Editing a nanobody against a Lysobacter heavy-metal-associated domain-containing protein

The target was a heavy-metal-associated domain-containing protein from Lysobacter, possibly a single domain of it: MEFTIPVFRPDPDLDRIGEVLRSVDPAAVVDLHDGRLRVAGAFDLPSLVAALGAAGHEVALDQVSQLPSVCCGSCSG

The starting nanobody, numbered sequentially along its chain, was: QLQLVESGGGLVQAGGSMRLSCAASRNIRHMEVGWHRQAPGKQRELVAKIFYRITDYADSVKGRFTISRDNTKNTVYLQMNSLKVEDTAVYYCAALDYLDREYYWGQGTQVTVSS

Predicted complex (target, then binder):
Amino acid sequence: MEFTIPVFRPDPDLDRIGEVLRSVDPAAVVDLHDGRLRVAGAFDLPSLVAALGAAGHEVALDQVSQLPSVCCGSCSG
Amino acid sequence: QLQLVESGGGLVQAGGSMRLSCAASRNIRHMEVGWHRQAPGKQRELVAKIFYRITDYADSVKGRFTISRDNTKNTVYLQMNSLKVEDTAVYYCAALDYLDREYYWGQGTQVTVSS
């Protein structure tokens, strides 16, 4: 799963964000691309928003975009 | 609204061990939960906090106290070993919910370490 999150300050702490995200999902990765954070990992929205907040990057649930995953037409929830 | 109820406090001899529990009234898996303490005449201080796999401890308790959580029981624990008289305090459970940006506090449990 991949997510895109807005950046509201010029220098987000990717190391700290990555550290906190990996406490939720050890395989998580984050980078800064085209002025936005890209996060890949096994997150639901509440866990992702909570982890970002714990790393000092406060966002609202509705500010996080989840990119369409690779699914075979439809995924059963 | 979240309710936090501390338990497990009481009287213990120096060098002994004690385990505090903080039971939450609803799911706390996405919250940062911690223990704070306040000794008579002192300011309240953070003792330990946990968020998923990240833990943090005050220097004065590092190596003696261990924070843990059981999300299936909505409960956070503080295992306190090698207790000292200076650990005597009221211990409070606190939770920070990053989704609603609210702080929640329990009512506290007394821990008394006798020499």

All structures and outcomes here were computed rather than measured, and real binding may differ.

The first step put R29D and L99Y into the binder, and predicted affinity fell. R29 had formed a salt bridge with target D44, and L99 had rested against target P46, V49 and L61. The variant could not be placed reliably, perhaps through charge repulsion, crowding by tyrosine, or both. The starting design remained the running best.

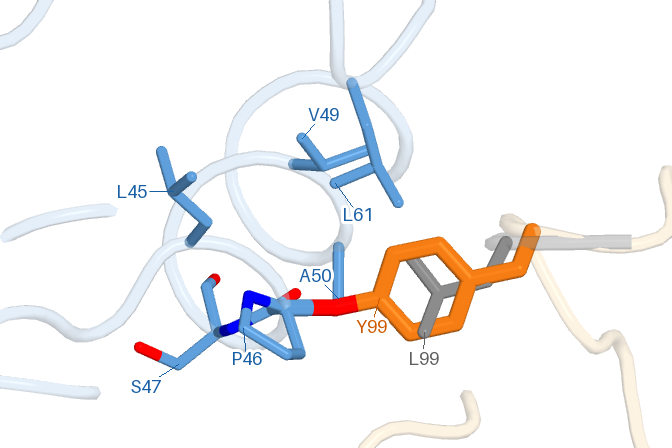
L99Y near target P46, V49 and L61, with the old side chain gray, the new one orange and target residues blue. Throughout, dashed lines are the polar contacts of just the one model drawn; only those that persist from model to model count as bonds in the text.

For F51Y with Y98K, predicted binding was far lower, and both were discarded. F51 had covered target V20, A50, A51 and A54, while Y98 lay over target A50, G53 and A54. No dependable arrangement emerged; this nonpolar helical surface probably offered little to a hydroxyl or a charge.

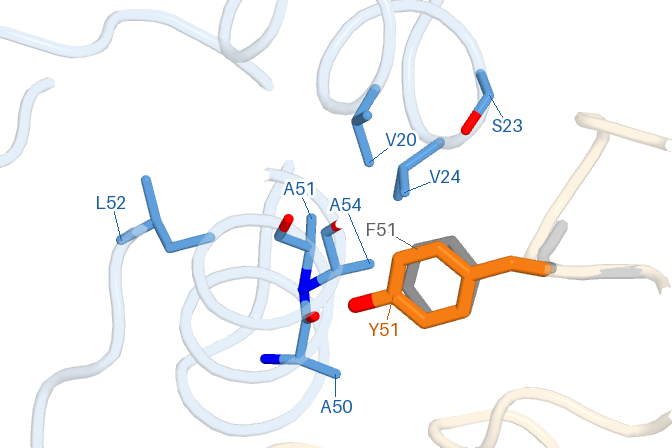
F51Y overlaid on the earlier pose, beside target V20, A50, A51 and A54.

The next step made F51M alone. The predicted outcome was a decline, so F51 stayed. Methionine is also hydrophobic, yet the binding geometry became uncertain, suggesting that the target's valine and alanines favored a rigid, flat ring over a flexible chain.

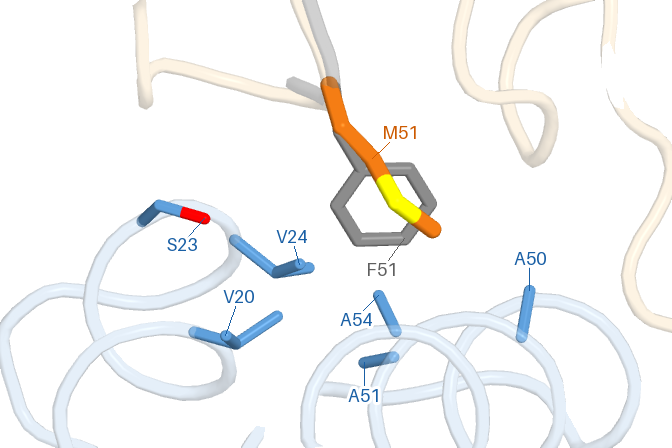
F51M among target V20, A50, A51 and A54.

Following R29S, R53K, Y98K and R101Q, modelled binding was severely impaired, and none was kept. R53 had hydrogen-bonded to the backbone of target S23 and V24, while R101 only grazed target E58, V59 and A60. Lysine at 98 was again a suspect, but without a trustworthy structure the cause stayed open.

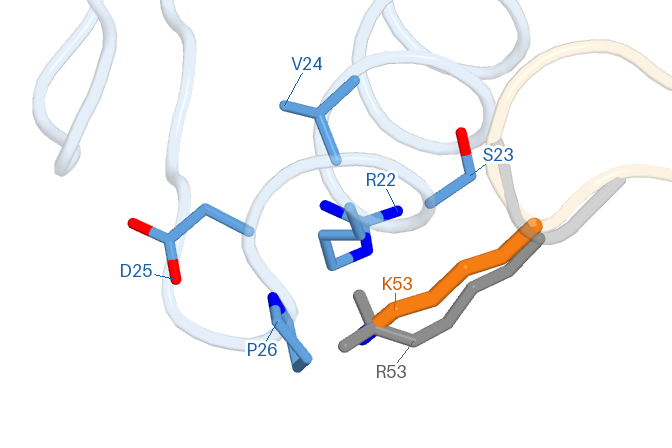
R53K overlaid on the earlier pose, near target S23, V24 and P26.

The Y52V edit compromised predicted affinity and was dropped. Y52 had leaned on target S23 and V24. The variant's placement was unclear, but a short, branched valine plausibly could not cover what the ring had.

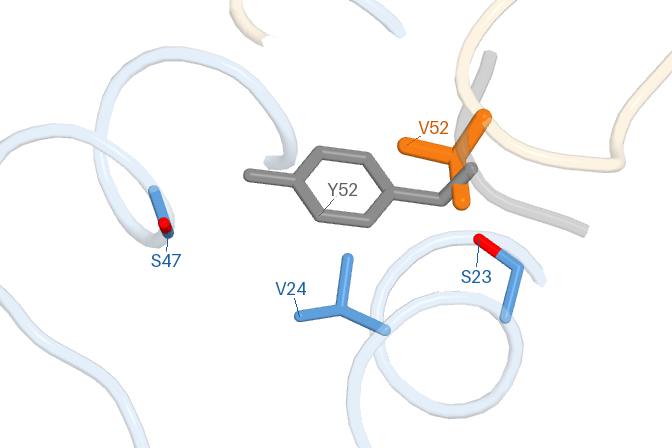
Y52V beside target S23, V24 and S47.

When H30N went into the binder, predicted affinity rose, giving a new running best. Histidine had only brushed target P46 and A50, whereas asparagine settled against target S47. Binder F51 also gained contact with target V24, and binder I54 with target E19, so the smaller polar side chain may have let the whole face sit more snugly.

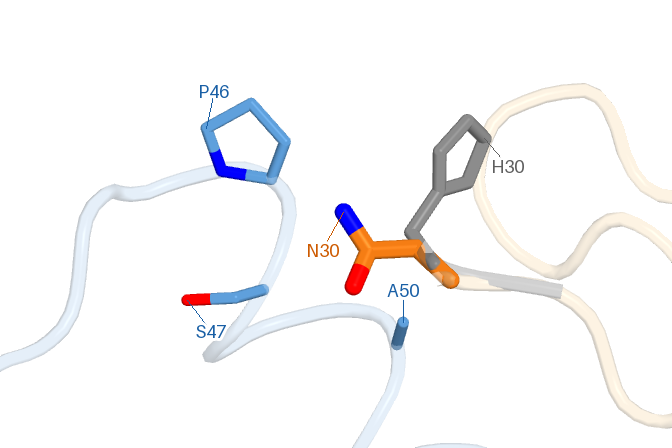
H30N near target P46, S47 and A50.

For E32R, Y52L, I54L and D56L, computed binding was much lower, and the set was rejected. E32 had skimmed target A54, and D56 had no regular partner. Y52 and I54 together had covered target E19, V20, S23 and V24, making their altered shapes a plausible cause, though no reliable structure supported this.

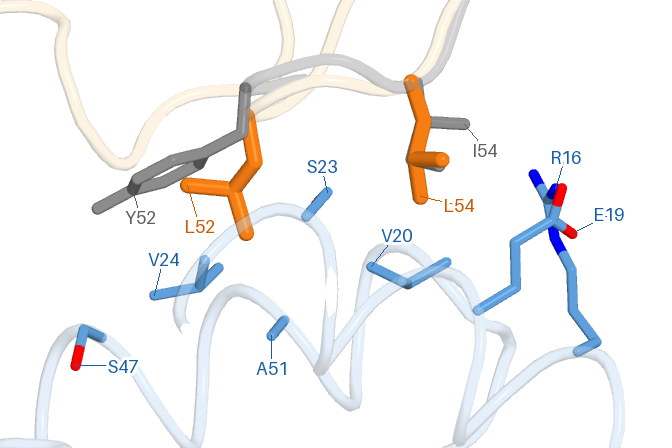
I54L and Y52L overlaid on the earlier pose, by target E19, V20, S23 and V24.

Another step combined N30T, Y52S, I54Y and Y98H. Predicted binding declined, leaving the running best unchanged. Hydrogen bonds appeared from S52 to the backbone of target S23, from Y54 to target R16, and from H98 to the backbone of target A54. However, T30 scarcely reached target S47, S52 lacked the contact with target V24, and H98 lacked that with target E58. The new bonds apparently did not repay the lost packing.

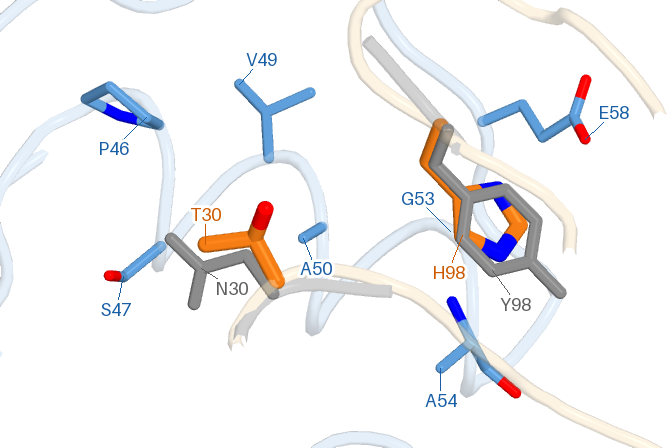
Y98H and N30T near target S47, A50, G53, A54 and E58.

Following N30K and Y98M, the complex showed greatly impaired predicted binding, and neither was retained. N30 had met target S47, and Y98 had spanned target A50, G53, A54 and E58. The variant had no clear placement; long, flexible chains may have been poor substitutes for a compact amide and a ring.

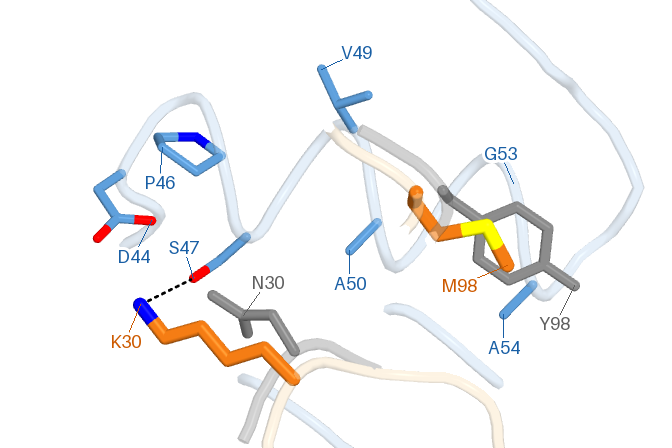
Y98M and N30K near target S47, A50, G53 and A54.

The D56N and Y98E edits sharply reduced expected affinity and were set aside. Since D56 had made no lasting contact, Y98E was the likelier cause. It removed the ring and could have brought a negative charge near target E58, although the resulting geometry was uncertain.

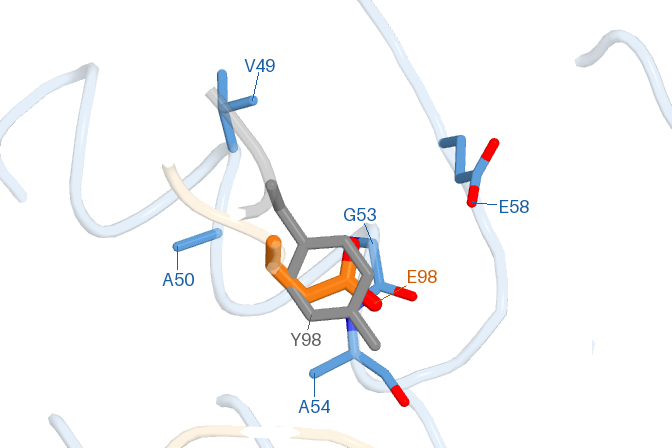
Y98E beside target A50, G53, A54 and E58.

When N30Q, F51Y, D56Q and Y98W were introduced, predicted affinity fell steeply, and the running best stood. No convincing complex formed in the model. These conservative edits enlarged binder residues 30, 51 and 98, all lying against the target helix from S47 to A54, where spare room may have been scarce.

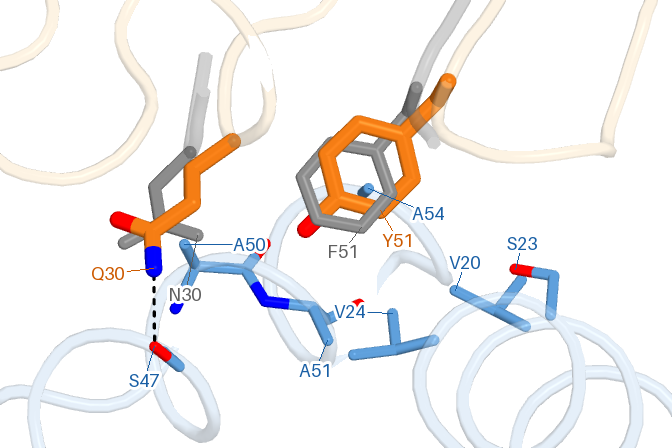
F51Y and N30Q near target V20, V24, S47, A50 and A54.

For L96R with L99V, predicted binding was higher, and this design became the running best. L96 had no steady partner, but R96 formed a salt bridge with target E58. The smaller V99 preserved leucine's contacts with target P46, V49 and L61. The charge pair offered the clearest explanation, although neither edit was tested alone.

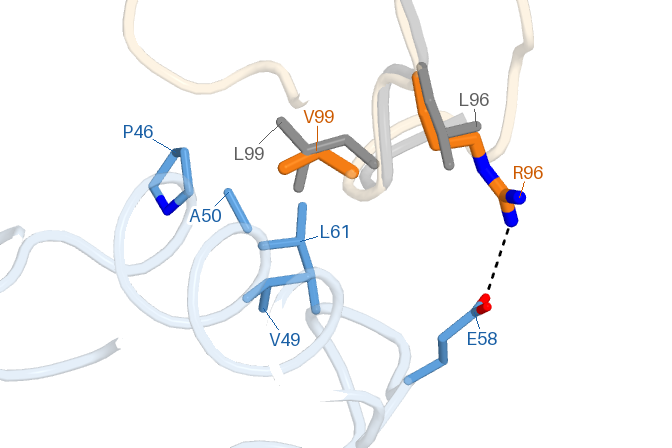
L99V and L96R by target P46, V49, E58 and L61.

The next step made R53K and I54V. The predicted outcome was essentially no change, and the pair was not adopted. R53, by now hydrogen-bonded to the backbone of target R22, gave way to a lysine that just grazed target S23. V54 kept target E19 and V20 but lost S23. Both lost contacts seemed dispensable.

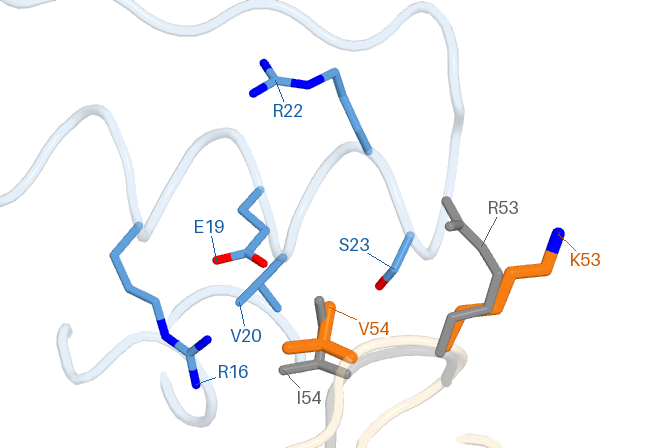
I54V and R53K near target E19, V20, R22 and S23.

Following R29I, M31D, R53A and I54V, modelled binding was impaired, and the variant was dropped. Binder positions 29 and 31 had no stable contact before or after, A53 only brushed target S23, and V54 held only target V20. Elsewhere, binder N30 left target S47, and binder Y98 traded target G53 and A54 for P46. Binder R101 gained target V49 and a salt bridge to E58, apparently too little to offset the shift.

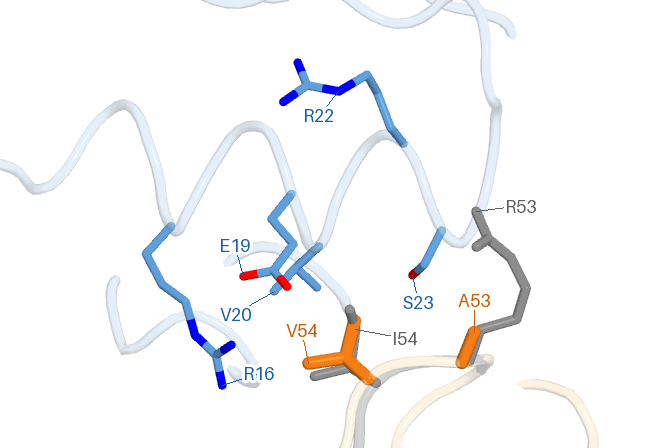
I54V and R53A near target E19, V20, R22 and S23.

The N30H and E32W edits heavily compromised predicted affinity and were discarded. H30 lay against target P46 and S47, and binder Y98 picked up target A50. W32 pressed onto target A54 while binder F51 lost it, suggesting that the bulky tryptophan displaced a more valuable contact. Undoing H30N may also have contributed.

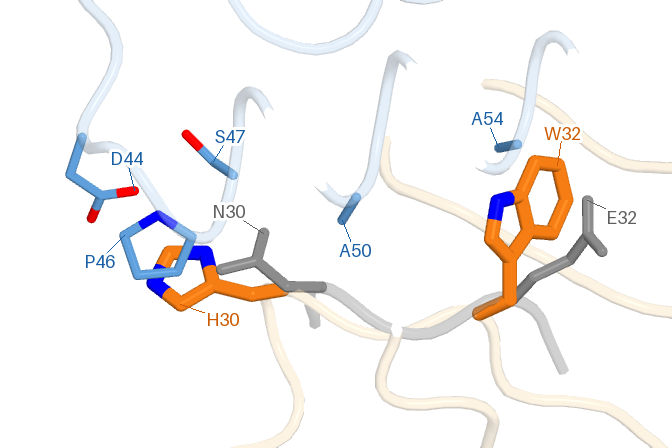
N30H and E32W beside target P46, S47 and A54.

When N30S and V99I went in, predicted affinity dropped sharply, so neither was carried forward. Unlike N30, the shorter serine missed target S47 and only skimmed A50, while I99 retained target P46, V49 and L61. The S47 contact may have mattered, but the contacts did not fully explain so large a loss.

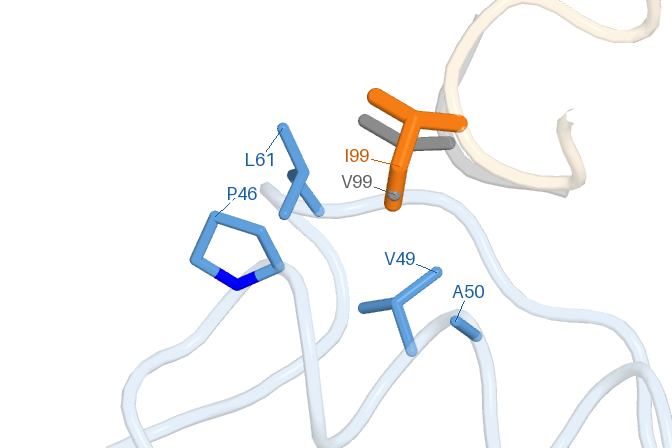
V99I by target P46, V49 and L61.

For N30M, F51V, R96H and Y98M, expected binding was far lower, and the running best held. The edits removed the amide beside target S47, the rings over target A54 and the arginine paired with target E58. The variant could not be positioned with confidence, and no single loss could be blamed.

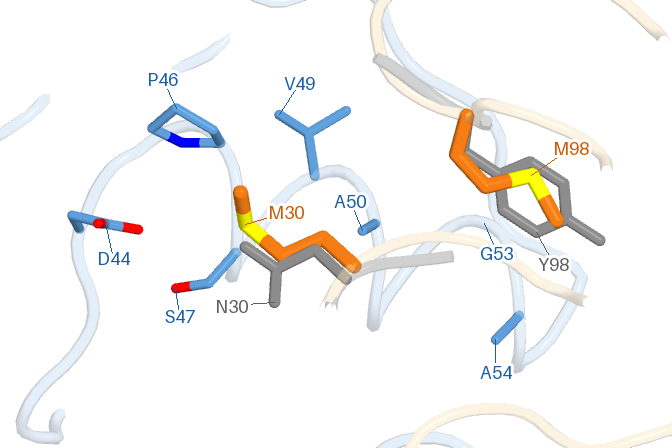
Y98M and N30M near target S47, A50, G53 and A54.

A further step made R53A, D100L, E102R and Y103T. The predicted outcome was an improvement, and all were carried forward. A53 gave up the backbone hydrogen bond to target R22 and lightly touched S23, while the other edited positions had no consistent target contact before or after. These contacts did not explain the gain; altered charge or CDR3 loop shape were possibilities.

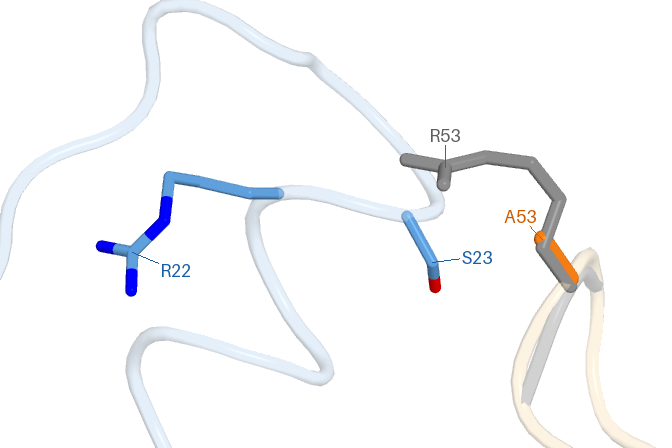
R53A beside target R22 and S23.

That design was the overall best, with predicted binding far better than at the start and a confidently modelled interface. It carried H30N, R53A, L96R, L99V, D100L, E102R and Y103T.

Its sequence was: QLQLVESGGGLVQAGGSMRLSCAASRNIRNMEVGWHRQAPGKQRELVAKIFYAITDYADSVKGRFTISRDNTKNTVYLQMNSLKVEDTAVYYCAARDYVLRRTYWGQGTQVTVSS

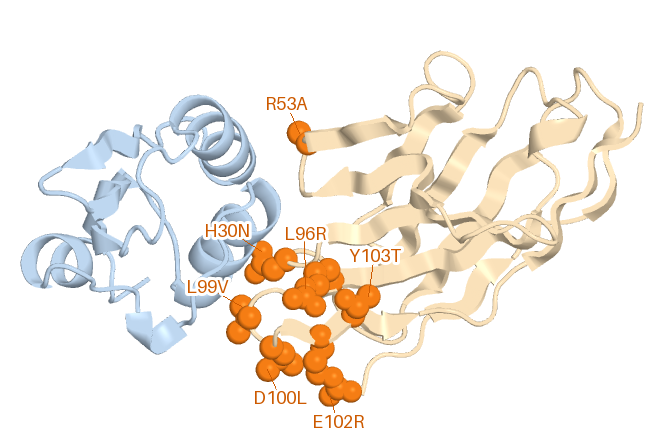
The whole final complex, with the target pale blue, the binder pale orange and side chains that differ from the start as orange spheres.

Overall, the predictions favored close packing on the target's helices. Binder position 51 preferred phenylalanine against target V20, V24, A50, A51 and A54, and position 52 preferred tyrosine over target S23 and V24. At position 30, a compact, polar asparagine suited target S47. Single edits supported these choices. Combined edits pointed to tyrosine at 98 over target G53, A54 and E58, and to branched hydrophobic residues at 54 and 99: isoleucine or valine against target E19 and V20, and valine against target P46, V49 and L61.

Around that core, the favored design paired binder R96 with target E58 and binder D56 with target R16, and it needed no long side chain at 53. The predictions argued against replacing the rings at 51, 52 or 98, exchanging the asparagine at 30, adding bulk at 32, or giving up close packing for extra hydrogen bonds.